The target was a bAvd-like domain-containing protein, possibly just one domain of it. Its site was a mostly helical surface with exposed nonpolar side chains, several acidic residues and some arginines, facing a 65-residue minibinder. All complexes here were modelled, and the binding outcomes were predicted from them rather than measured.

Target sequence: MEDLKIRRKCEEMIAYGYVALRQFPKFERHVLAAEIRGSMWGVLRLIVVCNKRYHKKTTMQDLDAELDLLRSQVRTAFALQYIDLKKYETWSRHIDEIGRMIGGWFKSLSRGAGDA

Starting binder: QPFYDNLSPDARAAFERDLRAYLARLRRIAADPDDGDSDDDRRGRRARYDRAFAAFMRRLRRIVQ

Predicted structure:
């Protein structure tokens, strides 16, 4: 249940991200834009893998690191003026919401008295 | 994208090299096996991202002036 909500939120973030990426200059298609696309889908992939694994701790750490990477890449896009402040704030809000939901997901699993 | 349109071919090449190196540095920070999930570890990782960003912006400013 928690994984389904987090997955849907991640898909919403990706959809928003693709709208924002259209504004990037053409040369970035293979540089920053490609990196951001890879990181967004990397987050979704890690959510799916985490749901499938018995031992989740390492995958949760990777997921947290990937979100921080994405946050840094989006900040770079704003600094380079590829997105305006509204898009930067909206995209960052999506990323932060996913991070909070992942934190709640991990806590709910830990309340089961098992360590994954 | 006005700043790119005004860059010389050499300045654009330098920017692209610096950007790729910076993006690779971000990936190395994210992949660091010493990072945990504590608040101190997250704070440390955030500081490394901030330092990488500041260094990249300094190089960018030199290219575009």
């Amino acid at each position: 249940m928690e994984d389904l909500k987090i997955r849907r939120k991640c898909e919403e973030m990706i959809a928003y991200g693709y709208v924002a990426l259209r504004q990037f200059p053409k040369f970035e298609r293979h540089v920053l834009a490609a990196e951001i696309r890879g990181s967004m889908w990397g987050v979704l992939r890690l959510i799916v893998v985490c749901n499938k694994r018995y031992h989740k701790k390492t995958t949760m750490q990777d997921l947290d690191a990937e979100l921080d990477l994405l946050r840094s890449q989006v900040r770079t896009a704003f600094a380079l003026q590829y997105i305006d402040l509204k898009k930067y704030e909206t995209w960052s809000r999506h990323i932060d919401e996913i991070g909070r939901m992942i934190g709640g997901w991990f806590k709910s699993l830990s309340r089961g008295a098992g360590d994954a | 994208q006005p700043f790119y349109d005004n860059l010389s071919p050499d300045a654009r090449a330098a920017f692209e090299r610096d950007l790729r190196a910076y993006l690779a540095r971000l990936r190395r920070i994210a992949a660091d096996p010493d990072d945990g999930d504590s608040d101190d570890d997250r704070r440390g990782r955030r500081a490394r991202y901030d330092r990488a960003f500041a260094a990249f912006m300094r190089r960018l400013r030199r290219i575009v002036q």

The binder's second helix lay along target Phe27, Val31, Leu32 and Thr76, with binder Arg27 pairing with target Glu35. Its third helix ran from target Asp64 and Asp68 past Arg75 to Ala79 and Leu80.

The first variant changed binder Asp37 to Met, in a loop where the aspartate only grazed target Gln61. It was predicted to bind better and became the running best. Methionine settled against target Met60, Gln61, Asp64 and Phe106, although binder Gln1 lost a hydrogen bond to the backbone of target Gln23. The flexible nonpolar chain probably covered surface that aspartate could not, while removing a negative charge near Asp64.

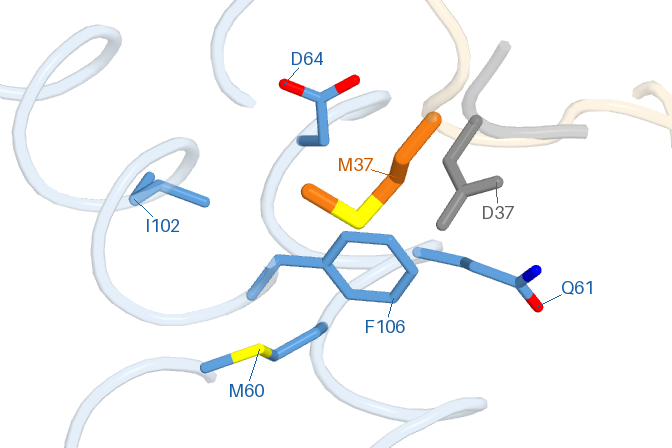
Binder Asp37 to Met near target Met60, Gln61, Asp64 and Phe106, with the old side chain gray, the new one orange and target residues blue. Each close-up shows one of several predicted models, with close polar atoms joined by dashes; only those that persist from model to model count as bonds in the text.

With Met37 carried forward, the next replacement was Arg43 to Ala, at a third-helix position with no lasting hold on the target. Predicted binding was about the same. Alanine made no contact either, so the running best kept its arginine.

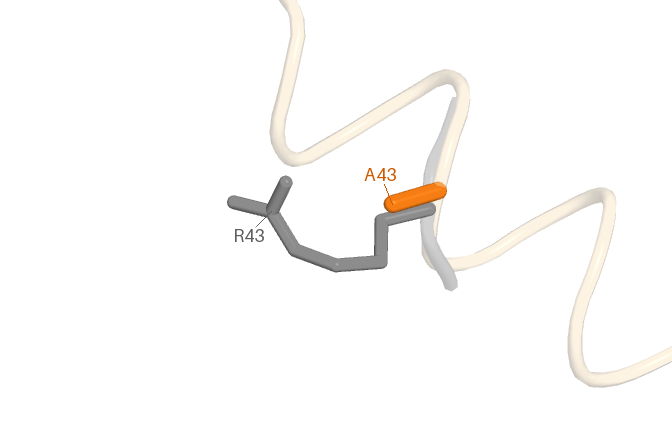
Binder Arg43 to Ala, with no target residue near enough to draw.

Phe15 to Leu and Glu16 to Pro came together in the second helix. Both original residues touched target Phe27, and Phe15 also reached Leu80. The variant was expected to be a weaker binder. Leucine merely brushed target Tyr82, and proline made no consistent contact. Lost nonpolar packing or proline's disruption of the helix could be responsible, and the pair did not separate them.

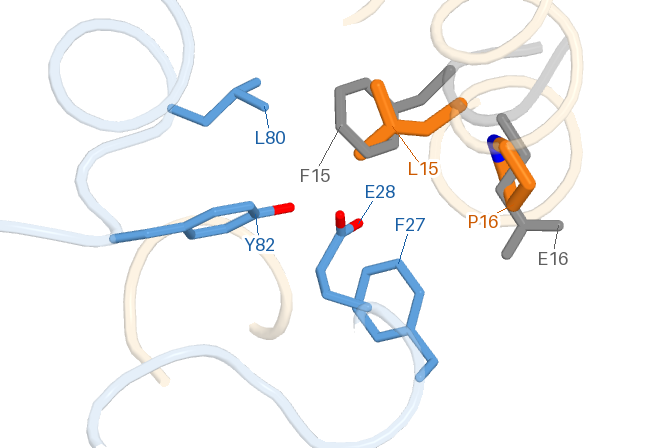
Binder Phe15 to Leu and Glu16 to Pro, with target Phe27, Glu28, Leu80 and Tyr82.

Phe53 to Glu replaced a third-helix ring that rested on target Arg75 and Ala79. The prediction showed no real change, and phenylalanine stayed. Glutamate left Ala79 but lay along Arg75 and formed a salt bridge with it, plausibly trading nonpolar contact for charge attraction.

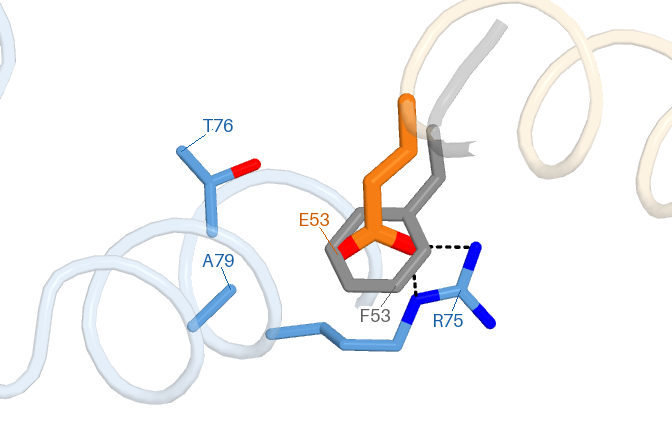
Binder Phe53 to Glu beside target Arg75, Thr76 and Ala79.

Leu23 to Gln altered a second-helix residue nestled against target Val31 and Leu32. This variant was predicted to bind worse. Glutamine only skimmed those residues and Glu35. A polar amide was probably a poor partner for the nonpolar patch, and new hydrogen bonds from binder Arg42 and Tyr49 to the target backbone did not compensate.

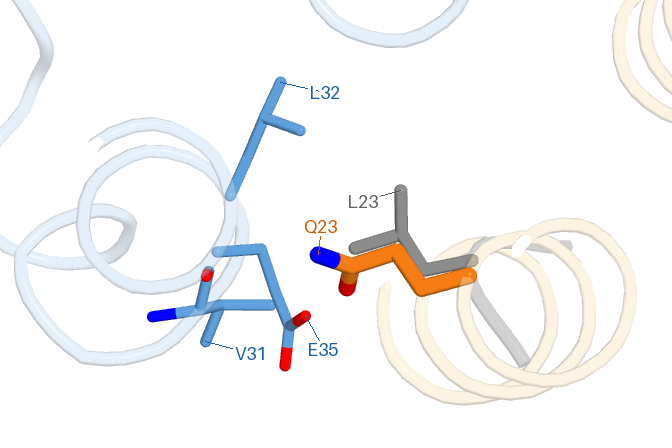
Binder Leu23 to Gln beside target Val31, Leu32 and Glu35.

Leu23 to Trp changed the same residue, this time alongside Arg27 to Lys, where arginine leaned on target Glu35 and formed a salt bridge. The result was expected to be a much weaker binder. Lysine kept the bridge, and tryptophan touched target Leu32, Glu35, Gln73 and Thr76. However, binder positions 19, 20 and 23 all lost Val31. The bulky ring may have pushed the helix away, though lysine's share was not isolated.

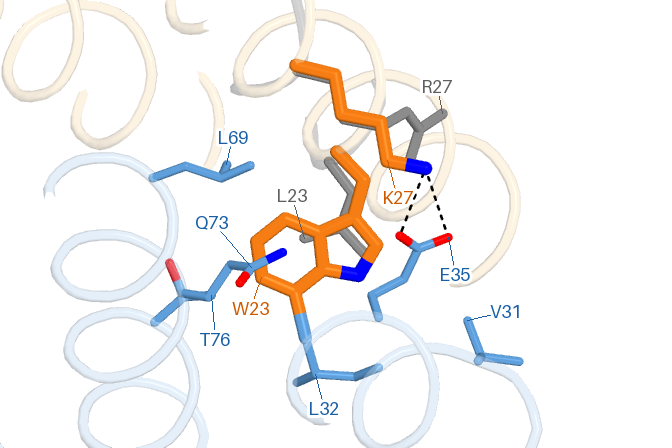
Binder Leu23 to Trp and Arg27 to Lys, with target Val31, Leu32, Glu35, Gln73 and Thr76.

In the third helix, Arg42 to Ile replaced a side chain salt-bridged to target Asp64. Predicted binding held level, and the replacement was not kept. Isoleucine hardly reached Asp64, but binder Arg46 gained a salt bridge to target Asp68, which may have offset the loss.

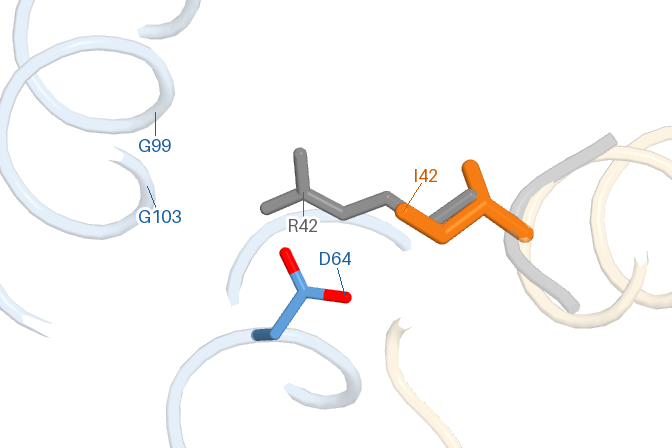
Binder Arg42 to Ile near target Asp64, Gly99 and Gly103.

Tyr22 to Ile changed a second-helix residue that both lay against target Thr76 and hydrogen-bonded to it. The variant was predicted to bind far worse. It could not be placed reliably on the target, so its contacts were unknown. Isoleucine is shorter and branches near the backbone, and perhaps could not stand in for a flat ring.

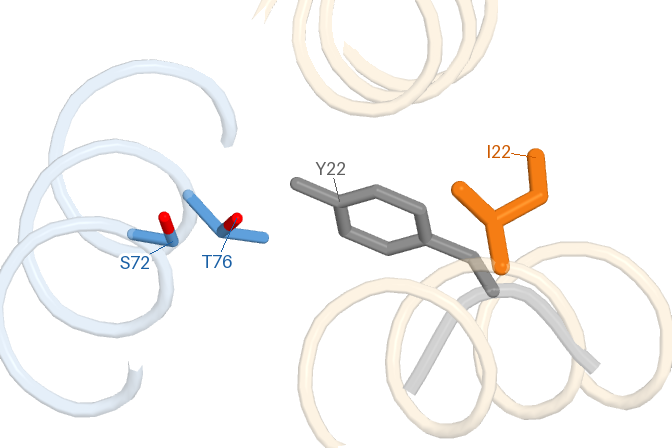
Binder Tyr22 to Ile, superimposed on the earlier design's pose, with target Ser72 and Thr76.

Phe53 to Pro returned to the ring on target Arg75 and Ala79. A weaker binder was expected. Proline held neither residue. Since glutamate had been tolerated, the likely cause was not the missing ring alone, but losing Arg75 as well or distorting the helix with a residue that lacks a backbone hydrogen-bond donor.

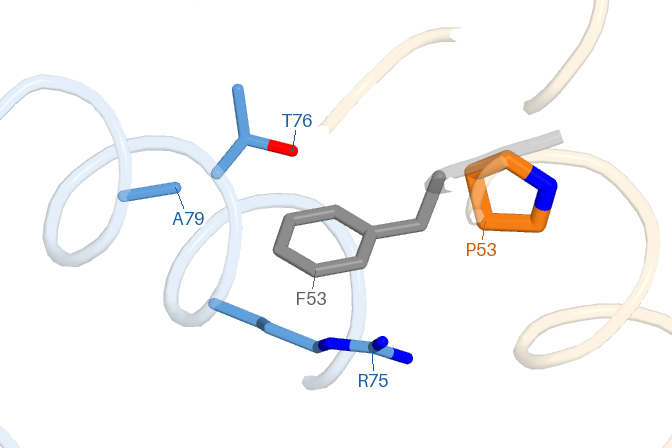
Binder Phe53 to Pro beside target Arg75, Thr76 and Ala79.

The next variant combined Leu23 to Val, at the contact with target Val31 and Leu32, and Arg42 to Phe, at the salt bridge to Asp64. It was predicted to bind much worse. Valine touched only target Glu35, and phenylalanine lay against Asp64, while binder Met37 lost target Met60, Asp64 and Phe106. Valine may have been too short, or the new ring may have displaced Met37.

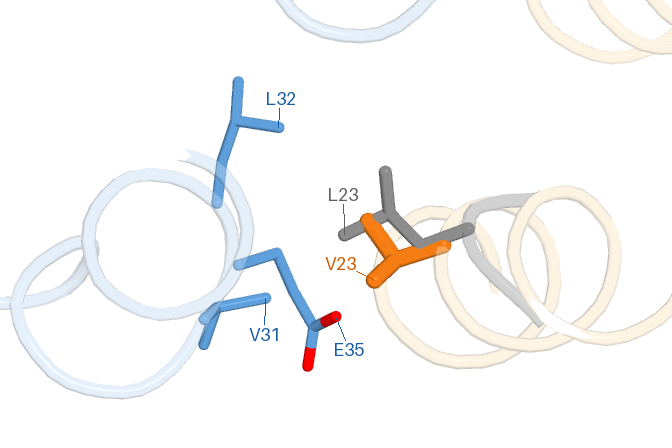
Binder Leu23 to Val with target Val31, Leu32 and Glu35.

Leu26 to Phe was paired with Met37 to Phe. Leu26, in the second helix, touched target Ser72, while Met37 covered target Met60, Gln61, Asp64 and Phe106. The pair was expected to make a weaker binder. Yet Phe37 kept the same partners, and Phe26 added target Leu69 and Gln73. The contacts did not explain this result.

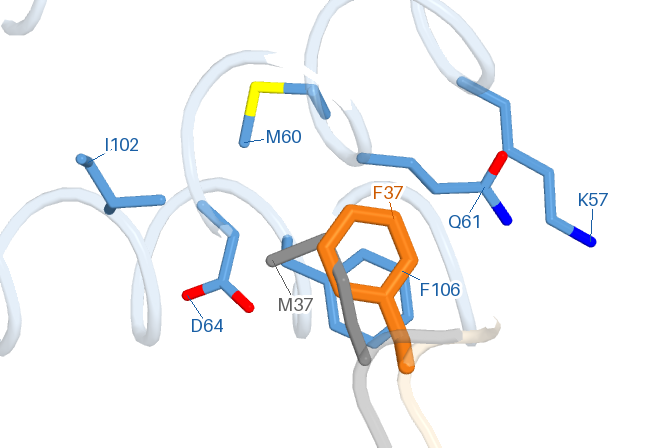
Binder Met37 to Phe among target Met60, Gln61, Asp64, Ile102 and Phe106.

Tyr22 to Phe and Tyr49 to Ile were then made together. Tyr22 had its ring contact and hydrogen bond with target Thr76, and Tyr49, in the third helix, rested on target Asp68 and Ser72. This variant was predicted to bind better, and it became the running best with both replacements. Phe22 stayed against Thr76 without the hydrogen bond, and Ile49 retained Asp68. Binder Leu23, Ala30 and Arg42 gained packing with target Glu35, Ala65 and Asp64, respectively, although Met37 lost Met60. The helices may have seated more snugly, but neither replacement could be credited alone. Set beside the Ile22 variant, this suggested that the ring at 22 mattered more than its hydroxyl.

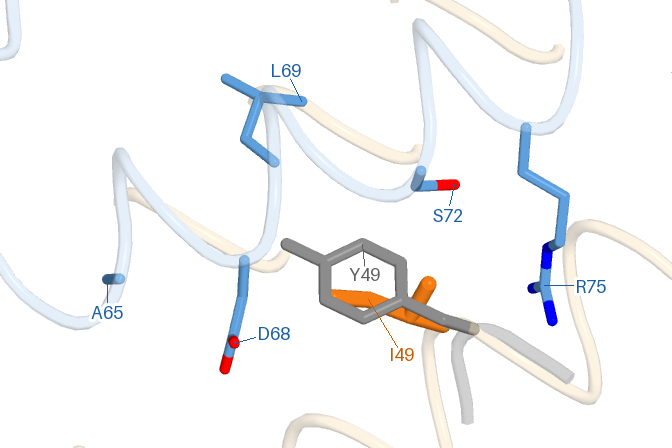
Binder Tyr49 to Ile with target Ala65, Asp68, Leu69, Ser72 and Arg75.

On that background, Gln1 to Glu changed the binder's first residue, which touched target Pro25. The variant was expected to bind about as well and was set aside. Glutamate lost the contact, suggesting that this end of the chain contributed little.

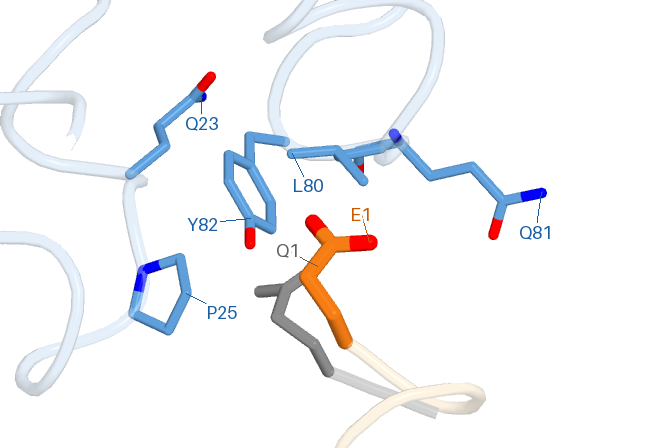
Binder Gln1 to Glu near target Gln23, Pro25 and Tyr82.

Asp35 to Asn neutralized a loop residue in faint contact with target Gln61. Predicted binding was essentially unchanged, so aspartate remained. Asparagine only brushed target Gln61 and Ala65, probably too lightly to matter.

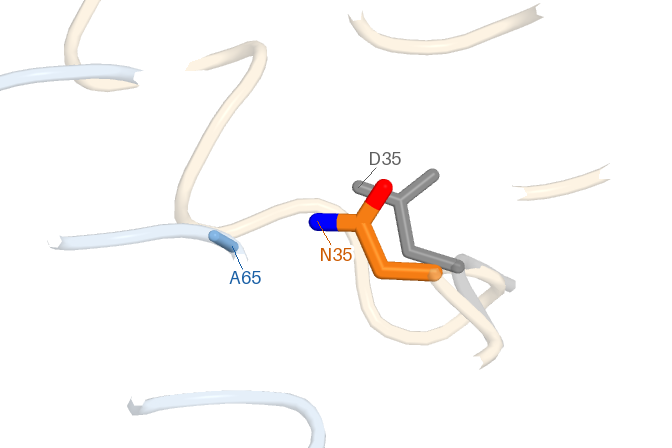
Binder Asp35 to Asn near target Ala65.

Asn6 to Arg, at a first-helix position that did not engage the target, accompanied Leu19 to Ser, where leucine lay against target Val31. The pair was predicted to bind much like the running best and was not adopted. Arginine found no partner, serine scarcely reached Val31, and binder Phe56 lost target Leu80. Those contacts were apparently dispensable here.

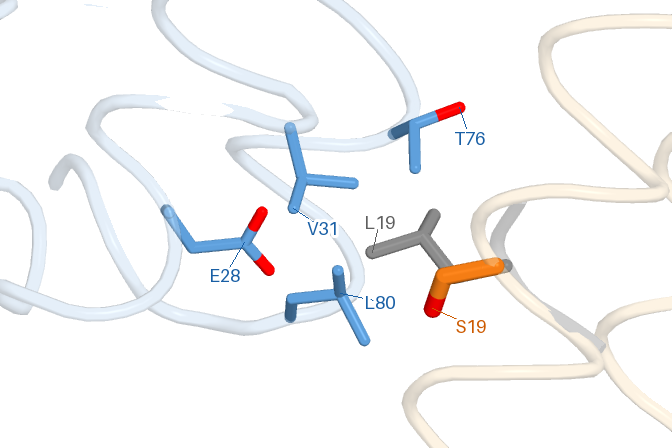
Binder Leu19 to Ser with target Glu28, Val31, Thr76 and Leu80.

Gly44 to Asp changed a third-helix residue with no regular target partner. Predicted binding stayed similar, and glycine was retained. Aspartate also made no contact, which likely explained the small effect.

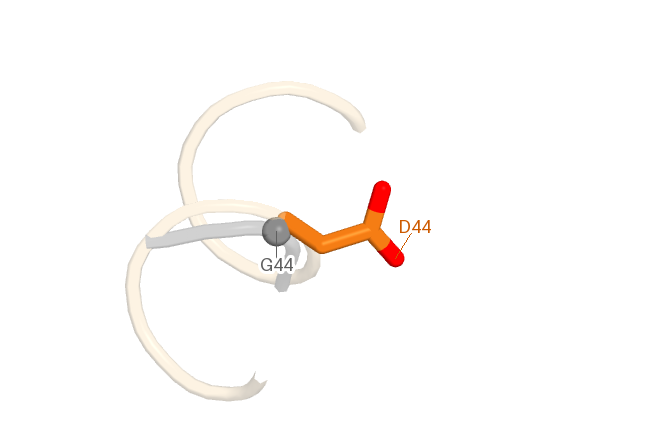
Binder Gly44 to Asp, with no target residue within drawing range.

The best design overall carried Tyr22 to Phe, Asp37 to Met and Tyr49 to Ile. It was expected to be a stronger binder than the start, and its interface was modelled with confidence.

Final binder: QPFYDNLSPDARAAFERDLRAFLARLRRIAADPDDGMSDDDRRGRRARIDRAFAAFMRRLRRIVQ

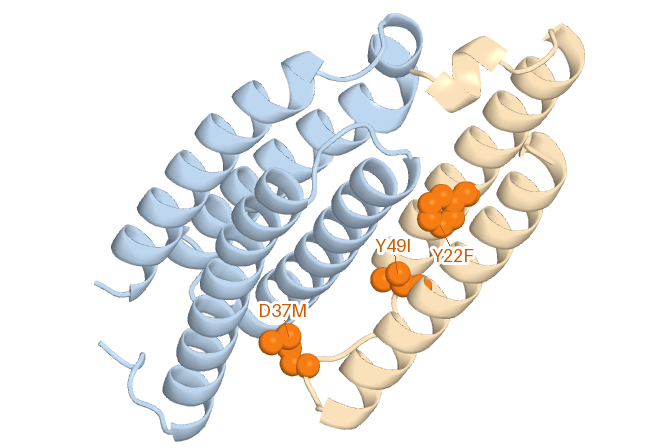
The final complex, with the target pale blue, the binder pale orange and the side chains that differ from the start as orange spheres.

For this target, the predictions favored an aromatic ring at binder position 22 against target Thr76, leucine at 23 against Val31 and Leu32, and methionine at 37 near Phe106. Ile49 was favored in company with Phe22. Position 53 accepted either phenylalanine or glutamate, both of which engaged target Arg75. The best design also kept binder Phe15 against target Phe27 and Leu80, arginines facing Glu35, Asp64 and Asp68, and binder Asp50 paired with Arg75, though most of these were not tested singly.

The predictions argued against isoleucine at 22, glutamine at 23 and proline at 53. Larger or smaller residues at 23, proline at 16, and phenylalanines at 26 and 37 also fared poorly, but only in combinations. Binder positions 1, 6, 19, 35, 43 and 44 tolerated the replacements tried, with no predicted gain.